User: The target is an Actinomycetes pyridoxamine 5'-phosphate oxidase-related FMN-binding protein.

Target sequence: MRIDQITEILDRPLSQEMLARDLCRLAYVAKDGTPRNIPIAFAWNGKEAVMCTSKNAPKLASLRQNPAVAITIDTEVHPPKILLVRGTVELDEVEGIPEEYLEMNGSYEMTAEQRVEWEAEIRSLYDGMVRIVMTPTWAKLIDFETTLPSAVEELVQQRAERRRQNGDSVRSDEPGTSTS

Starting nanobody, numbered sequentially: DVQLVESGGGLVNPGGSLRLSCAASGRSLAGFDMGWFRQAPGKEREFVVAISNHGITYDAVSLEGRFTISRDNAKNTVYLQINSLRPEDTAVYYCASGTLEFGDADPVEIKVRYWGQGTLVTVSS

Predicted structure:
């Protein structure tokens, strides 16, 4: 997928709404070649999705071996809204606590006083972290109110074509059709 | 200055259920990941279940989903529901406050800042 196509998809208002959320599902390939799919907090910085972890997290060895990843961001409500992003990660070891970590893990669920206390405690737990920086290489936005998946669009078109050819405007179900 | 106080432990028959509570004082739990650990006599402390600041729960695979964590930040309290209790669940149960890490095999490495004092659960044989 070309960079301008990715940028066009990610710049859509719904994509930006999804990227403003703070939780995604990260898919990656473990060292043993098998897939992993984990919930993880993230922050979007305008061009990259950033996730943070401790320096000793076992997933870091897997990501060093295979930096290809995917994330899913969805609403889990009806009708669903889903942003799918594929990309590659770079691992950036830093001292202290990245601002993205603080942004993704609490700023909107706390009062200002609670946040000050929380930041102090986080800084006492970590002398540094690893930023997992995902650069998008492919994106797809799915909004079941406005955009159907391609396979579903094909089925809808096929059904509409059959109706036009058959002239059947009054049937809702045919006898003998199984719904189980 | 921060204290975690567990309650709800006691003697239970096999197959029974218990609900443990962990009340925090001295600081809000908002923003922190919370967990329950347990230590059986003569064994090392082991992870039971955790809940992230975002409400995502993680449990030890070996516990077969019998343990459920929940949190109520307005009450500054975390709960542990234990179902289908077995004699091997006899342990001191500890509440913990800190941050969660995900791993490849076991999703739970938690950097613990505060431990509770523990509450004893005894399952009769």
């Amino acid at each position: 997928m070309r960079i301008d196509q990715i940028t066009e998809i990610l710049d859509r208002p719904l994509s930006q709404e999804m990227l403003a959320r703070d939780l995604c599902r990260l898919a990656y390939v473990a060292k043993d070649g098998t897939p992993r799919n984990i919930p993880i907090a993230f922050a979007w910085n305008g061009k990259e999705a950033v996730m943070c972890t401790s320096k000793n997290a076992p997933k870091l060895a897997s990501l060093r071996q295979n930096p290809a990843v995917a994330i899913t961001i969805d609403t889990e409500v009806h009708p669903p809204k889903i942003l799918l992003v594929r990309g590659t990660v770079e691992l950036d070891e830093v001292e202290g606590i990245p601002e993205e970590y603080l942004e993704m893990n609490g700023s909107y669920e706390m009062t200002a006083e609670q946040r000050v206390e929380w930041e102090a405690e986080i800084r006492s737990l970590y002398d540094g972290m690893v930023r997992i920086v995902m650069t998008p290489t492919w994106a797809k936005l799915i909004d079941f109110e406005t955009t159907l998946p391609s396979a579903v669009e094909e089925l809808v078109q096929q059904r509409a074509e059959r109706r036009r050819q058959n002239g059947d405007s009054v049937r809702s179900d045919e006898p003998g059709t199984s719904t189980s | 200055d921060v204290q975690l106080v567990e309650s709800g432990g006691g003697l239970v028959n096999p197959g029974g259920s218990l609900r443990l509570s962990c009340a925090a004082s001295g600081r809000s739990l908002a923003g922190f990941d919370m967990g329950w650990f347990r230590q059986a006599p003569g064994k090392e402390r082991e992870f039971v279940v955790a809940i992230s600041n975002h409400g995502i729960t993680y449990d030890a695979v070996s516990l077969e989903g019998r343990f459920t964590i929940s949190r109520d930040n307005a009450k500054n309290t975390v709960y542990l529901q234990i179902n289908s209790l077995r004699p091997e669940d006899t342990a001191v149960y500890y509440c913990a406050s800190g941050t969660l890490e995900f791993g490849d095999a076991d999703p739970v490495e938690i950097k613990v800042r505060y431990w509770g004092q523990g509450t004893l659960v005894t399952v009769s044989s």

All structures and binding effects here are computed, not measured.

In the binder's CDR3, E101 hydrogen-bonds to target T53 and S54. Does E101->Q strengthen binding?

Reply: No, predicted binding gets much weaker, and no reliable pose emerges. Glutamine is similar in size but neutral, so the negative charge probably matters. The starting design remains the baseline.

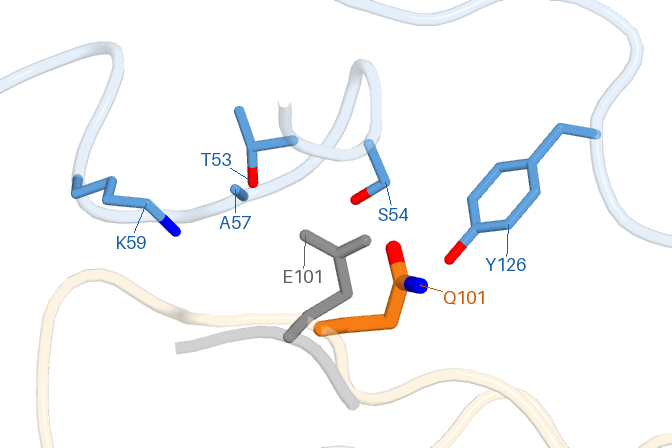
E101->Q overlaid on the earlier pose near target T53, S54 and K59, with the old side chain gray, the new orange and target residues blue. These views use one predicted model apiece and draw its polar contacts as dashes; a bond that most other predictions lack is treated as absent in the text.

User: Rate S28->T with A105->D. S28 in CDR1 rests against target Q114, while A105 in CDR3 has no stable contact.

Reply: Beneficial, most likely, and this mutant becomes the baseline. T28 still meets Q114, and D105 forms a salt bridge with target R36. That charge pairing may help, though neither change is tested alone.

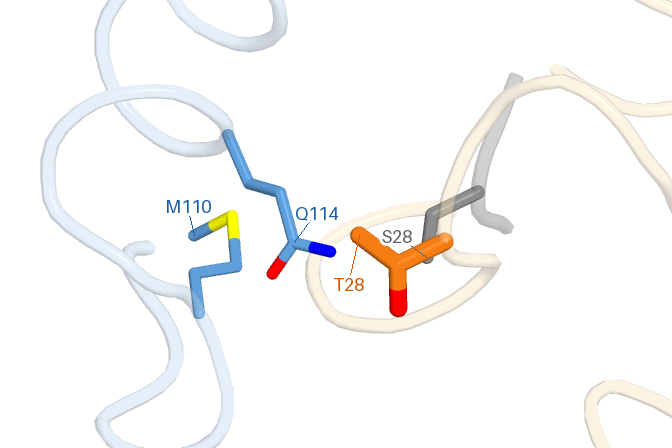
S28->T beside target M110 and Q114.

User: D106 in CDR3 makes no lasting target contact. How does binding shift, if at all, with D106->G?

Reply: It shifts upward in the prediction, so G106 is carried forward. Glycine makes no steady contact either, but binder R113 gains a salt bridge to target E121, while binder H54 loses its hydrogen bond to target D22. Extra flexibility may let the loop settle differently.

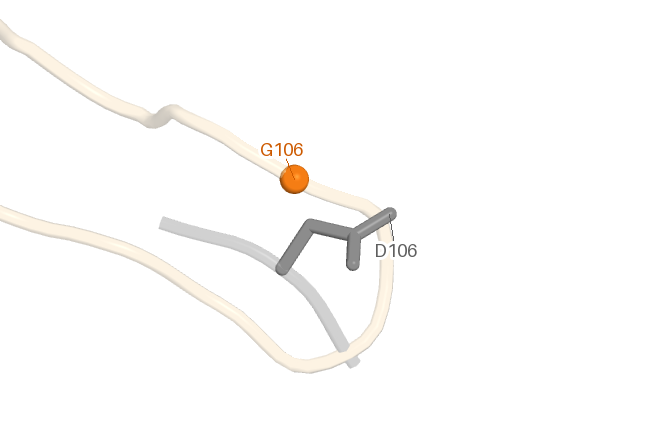
D106->G, with no target residue close enough to draw.

User: In CDR3, V108 touches target A57 and P58, and R113 contacts target E121 and L125. Is V108->L with R113->Y worth pursuing?

Reply: No, it is predicted to bind worse, so the baseline stands. L108 keeps only P58, and Y113 lies against E121 and L125 without the salt bridge. Either loss could contribute.

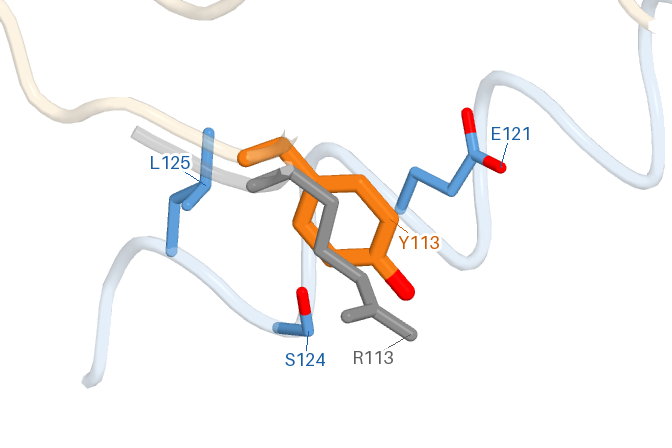
R113->Y near target E121, S124 and L125.

User: Identify the impact of E101->H. In the baseline, E101 hydrogen-bonds to target T53 and the S54 backbone, and pairs with target K59.

Reply: Predicted binding strength decreases sharply, so E101 stays. Histidine touches S54 and hydrogen-bonds to target Y126, but loses T53 and K59. Like glutamine, it lacks the negative charge this site appears to need.

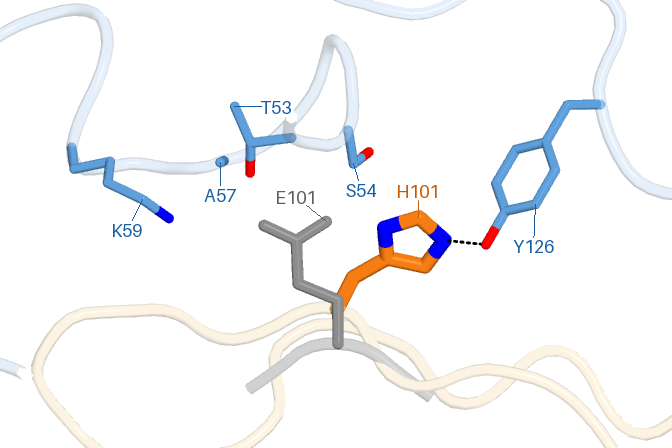
E101->H among target T53, S54, K59 and Y126.

User: Would I regret ordering T28->S, T99->V and R113->Q together? T28 touches target Q114, T99 in CDR3 hydrogen-bonds to target Y126, and R113 pairs with target E121.

Reply: Probably; predicted binding gets much worse, and none is kept. S28 retains Q114, and Q113 trades the salt bridge for a hydrogen bond. V99 touches target L125 and Y126 but has no hydroxyl to bond with. Binder E101 also loses its bonds to T53 and S54, so the damage may spread along the loop.

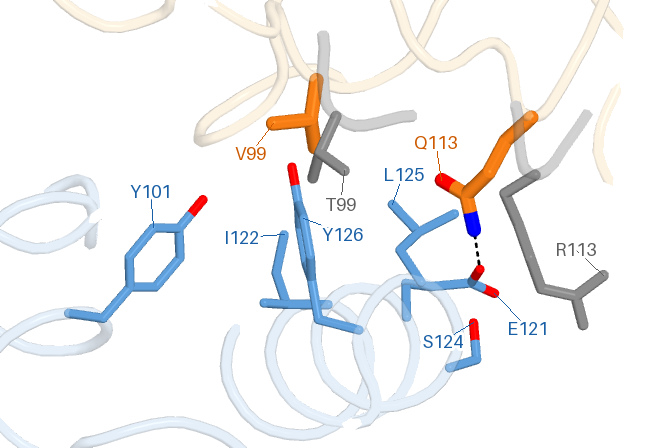
T99->V and R113->Q near target E121, L125 and Y126.

User: T99 both packs against and hydrogen-bonds to target Y126. Does T99->D strengthen binding?

Reply: No, modelled binding gets weaker, and threonine stays. Aspartate bonds to target Y101 and Y126 and touches I122, but binder R27 loses its salt bridge to target E117. A charge may be costly in these largely hydrophobic surroundings.

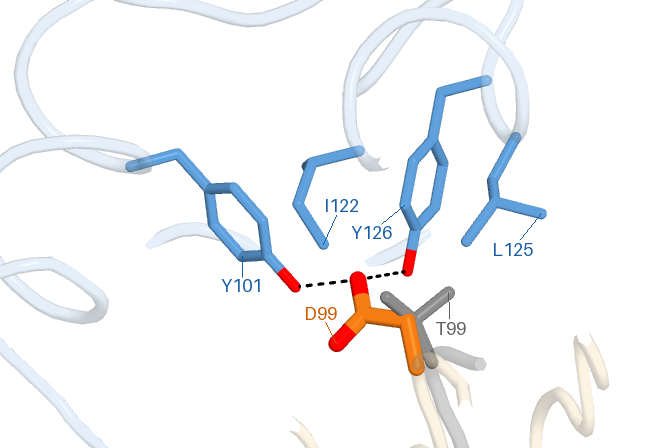
T99->D among target Y101, I122 and Y126.

User: Rate T99->S, at that same contact with target Y126.

Reply: Harmful, most likely, so the baseline holds. Serine bonds to target Y101 and Y126, and R27 again loses target E117. A hydroxyl alone seems insufficient; threonine's methyl group may help fill the site.

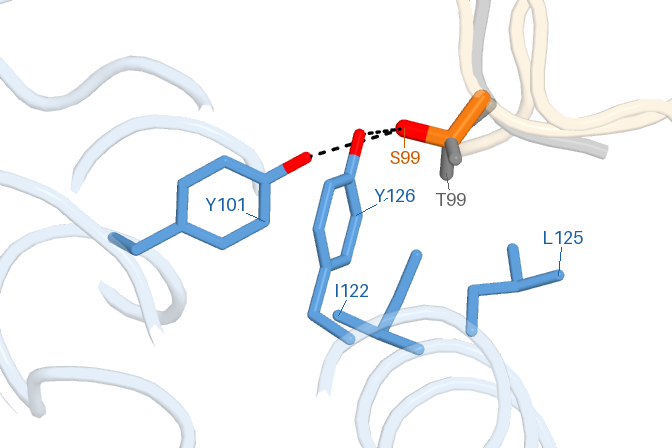
T99->S near target Y101, L125 and Y126.

User: In CDR1, G31's backbone bonds to target W118, and F32 packs against W118. I56 in CDR2 touches target L23 and P39. How does binding shift with G31->H, F32->E and I56->L?

Reply: It shifts far downward in the prediction, and all three are dropped. The model cannot place this mutant confidently. Crowding at position 31 or a charge against tryptophan could be responsible, but the changes can't be separated.

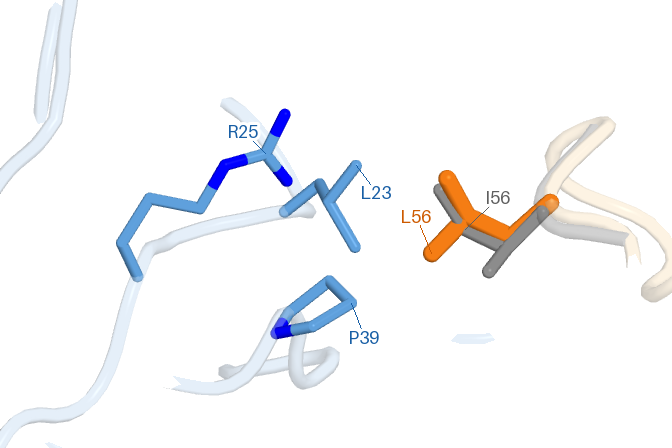
I56->L overlaid on the earlier pose near target L23, R25 and P39.

User: Is V108->M worth pursuing? The valine sits against target A57 and P58.

Reply: No, it is expected to bind worse, so valine stays. Methionine finds no stable contact, and binder R113 loses its salt bridge to target E121. A long, unbranched chain may sit poorly on this small patch.

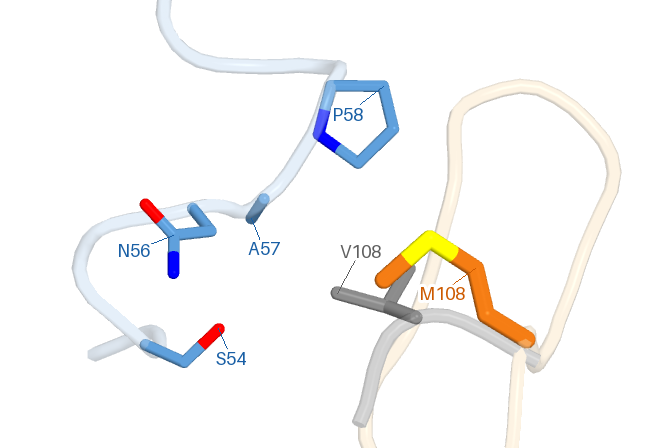
V108->M near target A57 and P58.

User: Identify the impact of H54->F with I56->A in CDR2. H54 touches target D22, L23 and A41 and hydrogen-bonds to N105 and the M104 backbone. I56 covers target L23 and P39.

Reply: Computed binding strength decreases steeply, with no dependable pose, and the baseline stands. Phenylalanine cannot make histidine's hydrogen bonds, and alanine offers less hydrophobic surface; either could explain it.

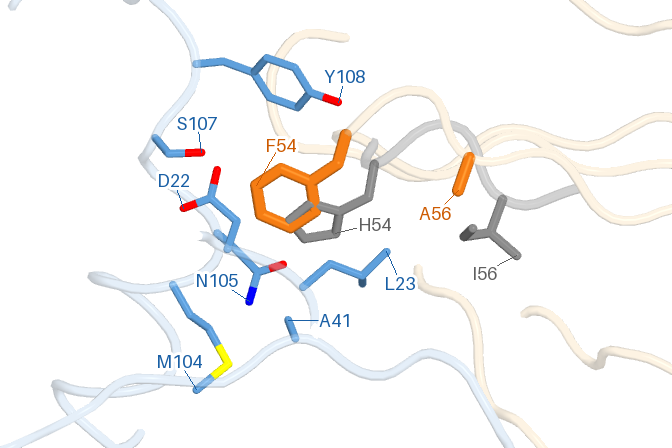
H54->F and I56->A near target D22, L23, M104 and N105.

User: Would I regret D104->E, E109->D and R113->L in CDR3? D104 pairs with target R36, binder E109 bonds to target S54, and R113 contacts target E121 and L125.

Reply: No, predicted binding improves, making this the baseline. Both acids keep their partners, L113 packs against E121 and L125, and binder H54 regains its bond to target D22. The salt bridge at 113 thus looks dispensable, though no single change can take the credit.

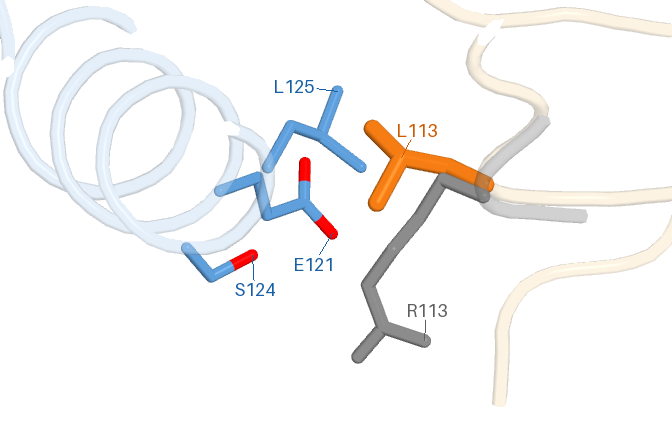
R113->L beside target E121, S124 and L125.

User: T99 touches target L125 and bonds to Y126, while L113 leans on target E121 and L125. Does T99->K with L113->T strengthen binding?

Reply: No, predicted binding gets weaker, and neither is adopted. T113 hydrogen-bonds to E121, while K99 touches target I122, L125 and Y126 without the hydrogen bond. Binder R27 and H54 lose target E117 and D22, respectively. Lysine may be another poor substitute for T99, though it isn't tested alone.

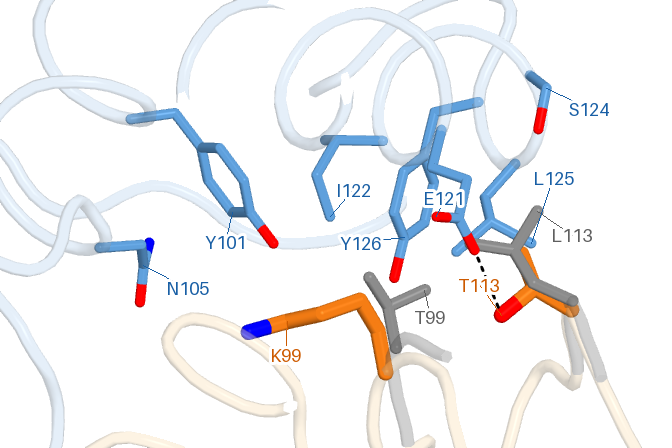
T99->K and L113->T near target E121, L125 and Y126.

User: Rate A30->W. This CDR1 alanine only grazes target S107, E109, M110 and W118.

Reply: Neutral, most likely, so alanine stays. Tryptophan packs against the first three, but binder framework residue N73 loses its hydrogen bond to target E109. The two effects may cancel.

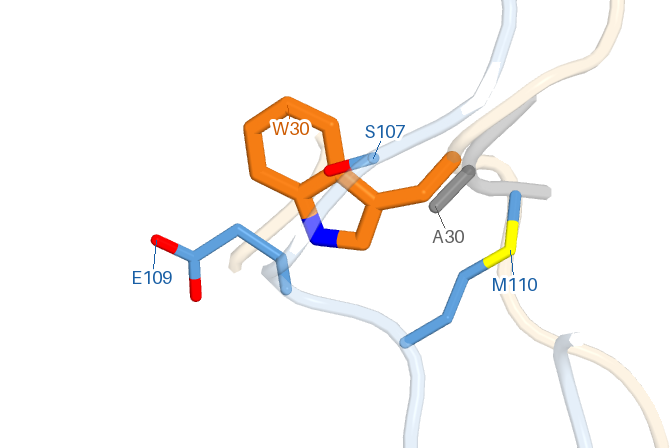
A30->W beside target S107, E109 and M110.

User: How does binding shift with T28->H, E104->Y and L113->Q? T28 touches target Q114, E104 pairs with target R36, and L113 meets target E121 and L125.

Reply: It shifts strongly downward in the model, leaving the baseline in place. H28 adds contact with target E109, but Y104 merely brushes target I38, and Q113 keeps only L125. Binder E101 also loses target T53. Giving up the R36 salt bridge is one plausible cause among several.

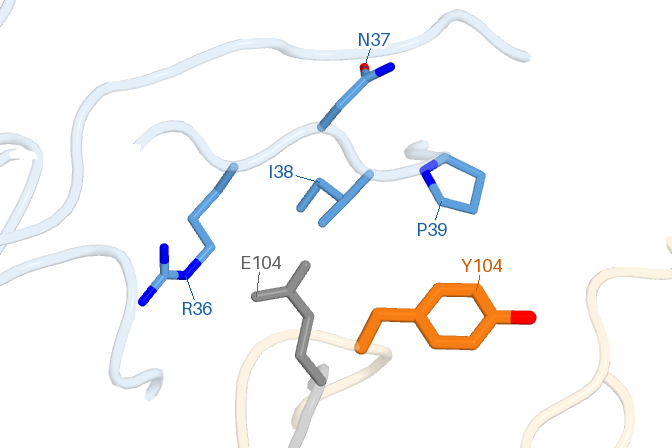
E104->Y near target R36 and I38.

User: F32 rests on target W118. Is F32->W worth pursuing?

Reply: Not for binding; the prediction is about unchanged, so F32 stays. The larger ring also reaches target E121 and I122, perhaps offset by binder R27 losing target E117 and binder Y114 packing less against E121.

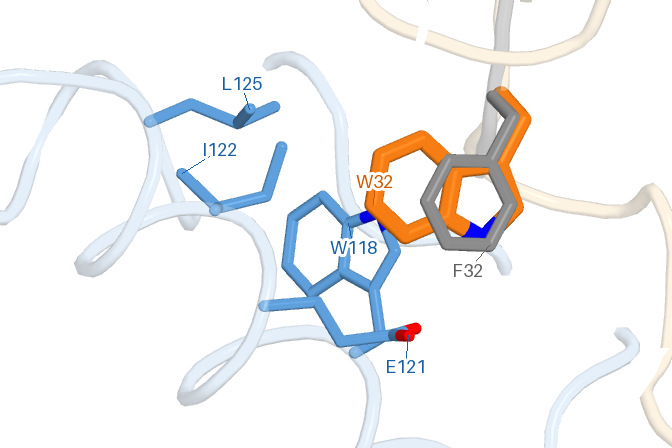
F32->W among target W118, E121 and I122.

User: Identify the impact of V108->L alone, where valine touches target A57 and P58.

Reply: Predicted binding strength is essentially unaffected, and valine stays. Leucine keeps both contacts, although binder D109 loses its bond to target S54. This hints that R113->Y drove the earlier paired loss, but the baseline differed then.

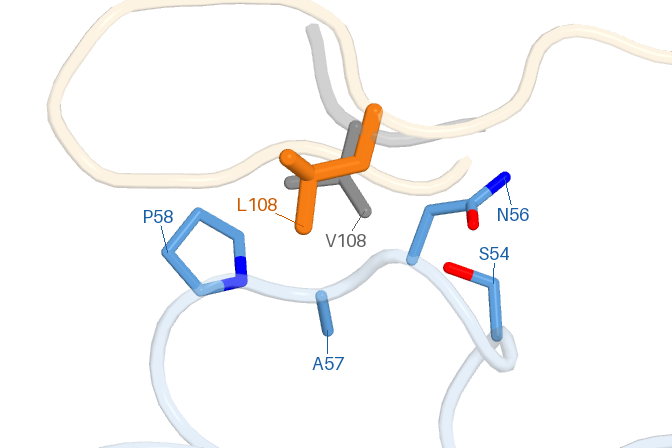
V108->L beside target A57 and P58.

User: Which design is best overall, and what does this target want?

Reply: The best carries S28->T, D104->E, A105->D, D106->G, E109->D and R113->L. It has a confidently modelled interface and is predicted to bind far better than the start.

Final sequence: DVQLVESGGGLVNPGGSLRLSCAASGRTLAGFDMGWFRQAPGKEREFVVAISNHGITYDAVSLEGRFTISRDNAKNTVYLQINSLRPEDTAVYYCASGTLEFGEDGPVDIKVLYWGQGTLVTVSS

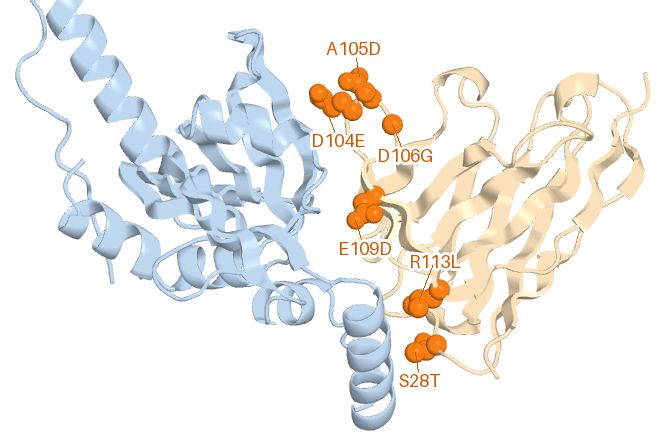
The final complex, target pale blue and binder pale orange, with changed side chains as orange spheres.

In CDR3, the predictions most clearly favor glutamate at 101, facing target T53, S54 and K59, and threonine at 99, against target L125 and Y126. They also favor a branched hydrophobic residue at 108 and glycine over aspartate at 106. With less direct evidence, they favor an acid at 104 for target R36 and leucine at 113 against target E121 and L125.

Judging from contacts and combined changes, CDR1 suits glycine at 31 and an aromatic at 32 for target W118, with R27 pairing with target E117 and E121. CDR2 suits hydrogen-bonding H54 near target D22, M104 and N105, and hydrophobic I56 over target L23 and P39.

The predictions argue against removing the charge at 101, replacing T99 or placing methionine at 108. Tryptophan at 30 or 32 adds contact without a predicted gain in binding.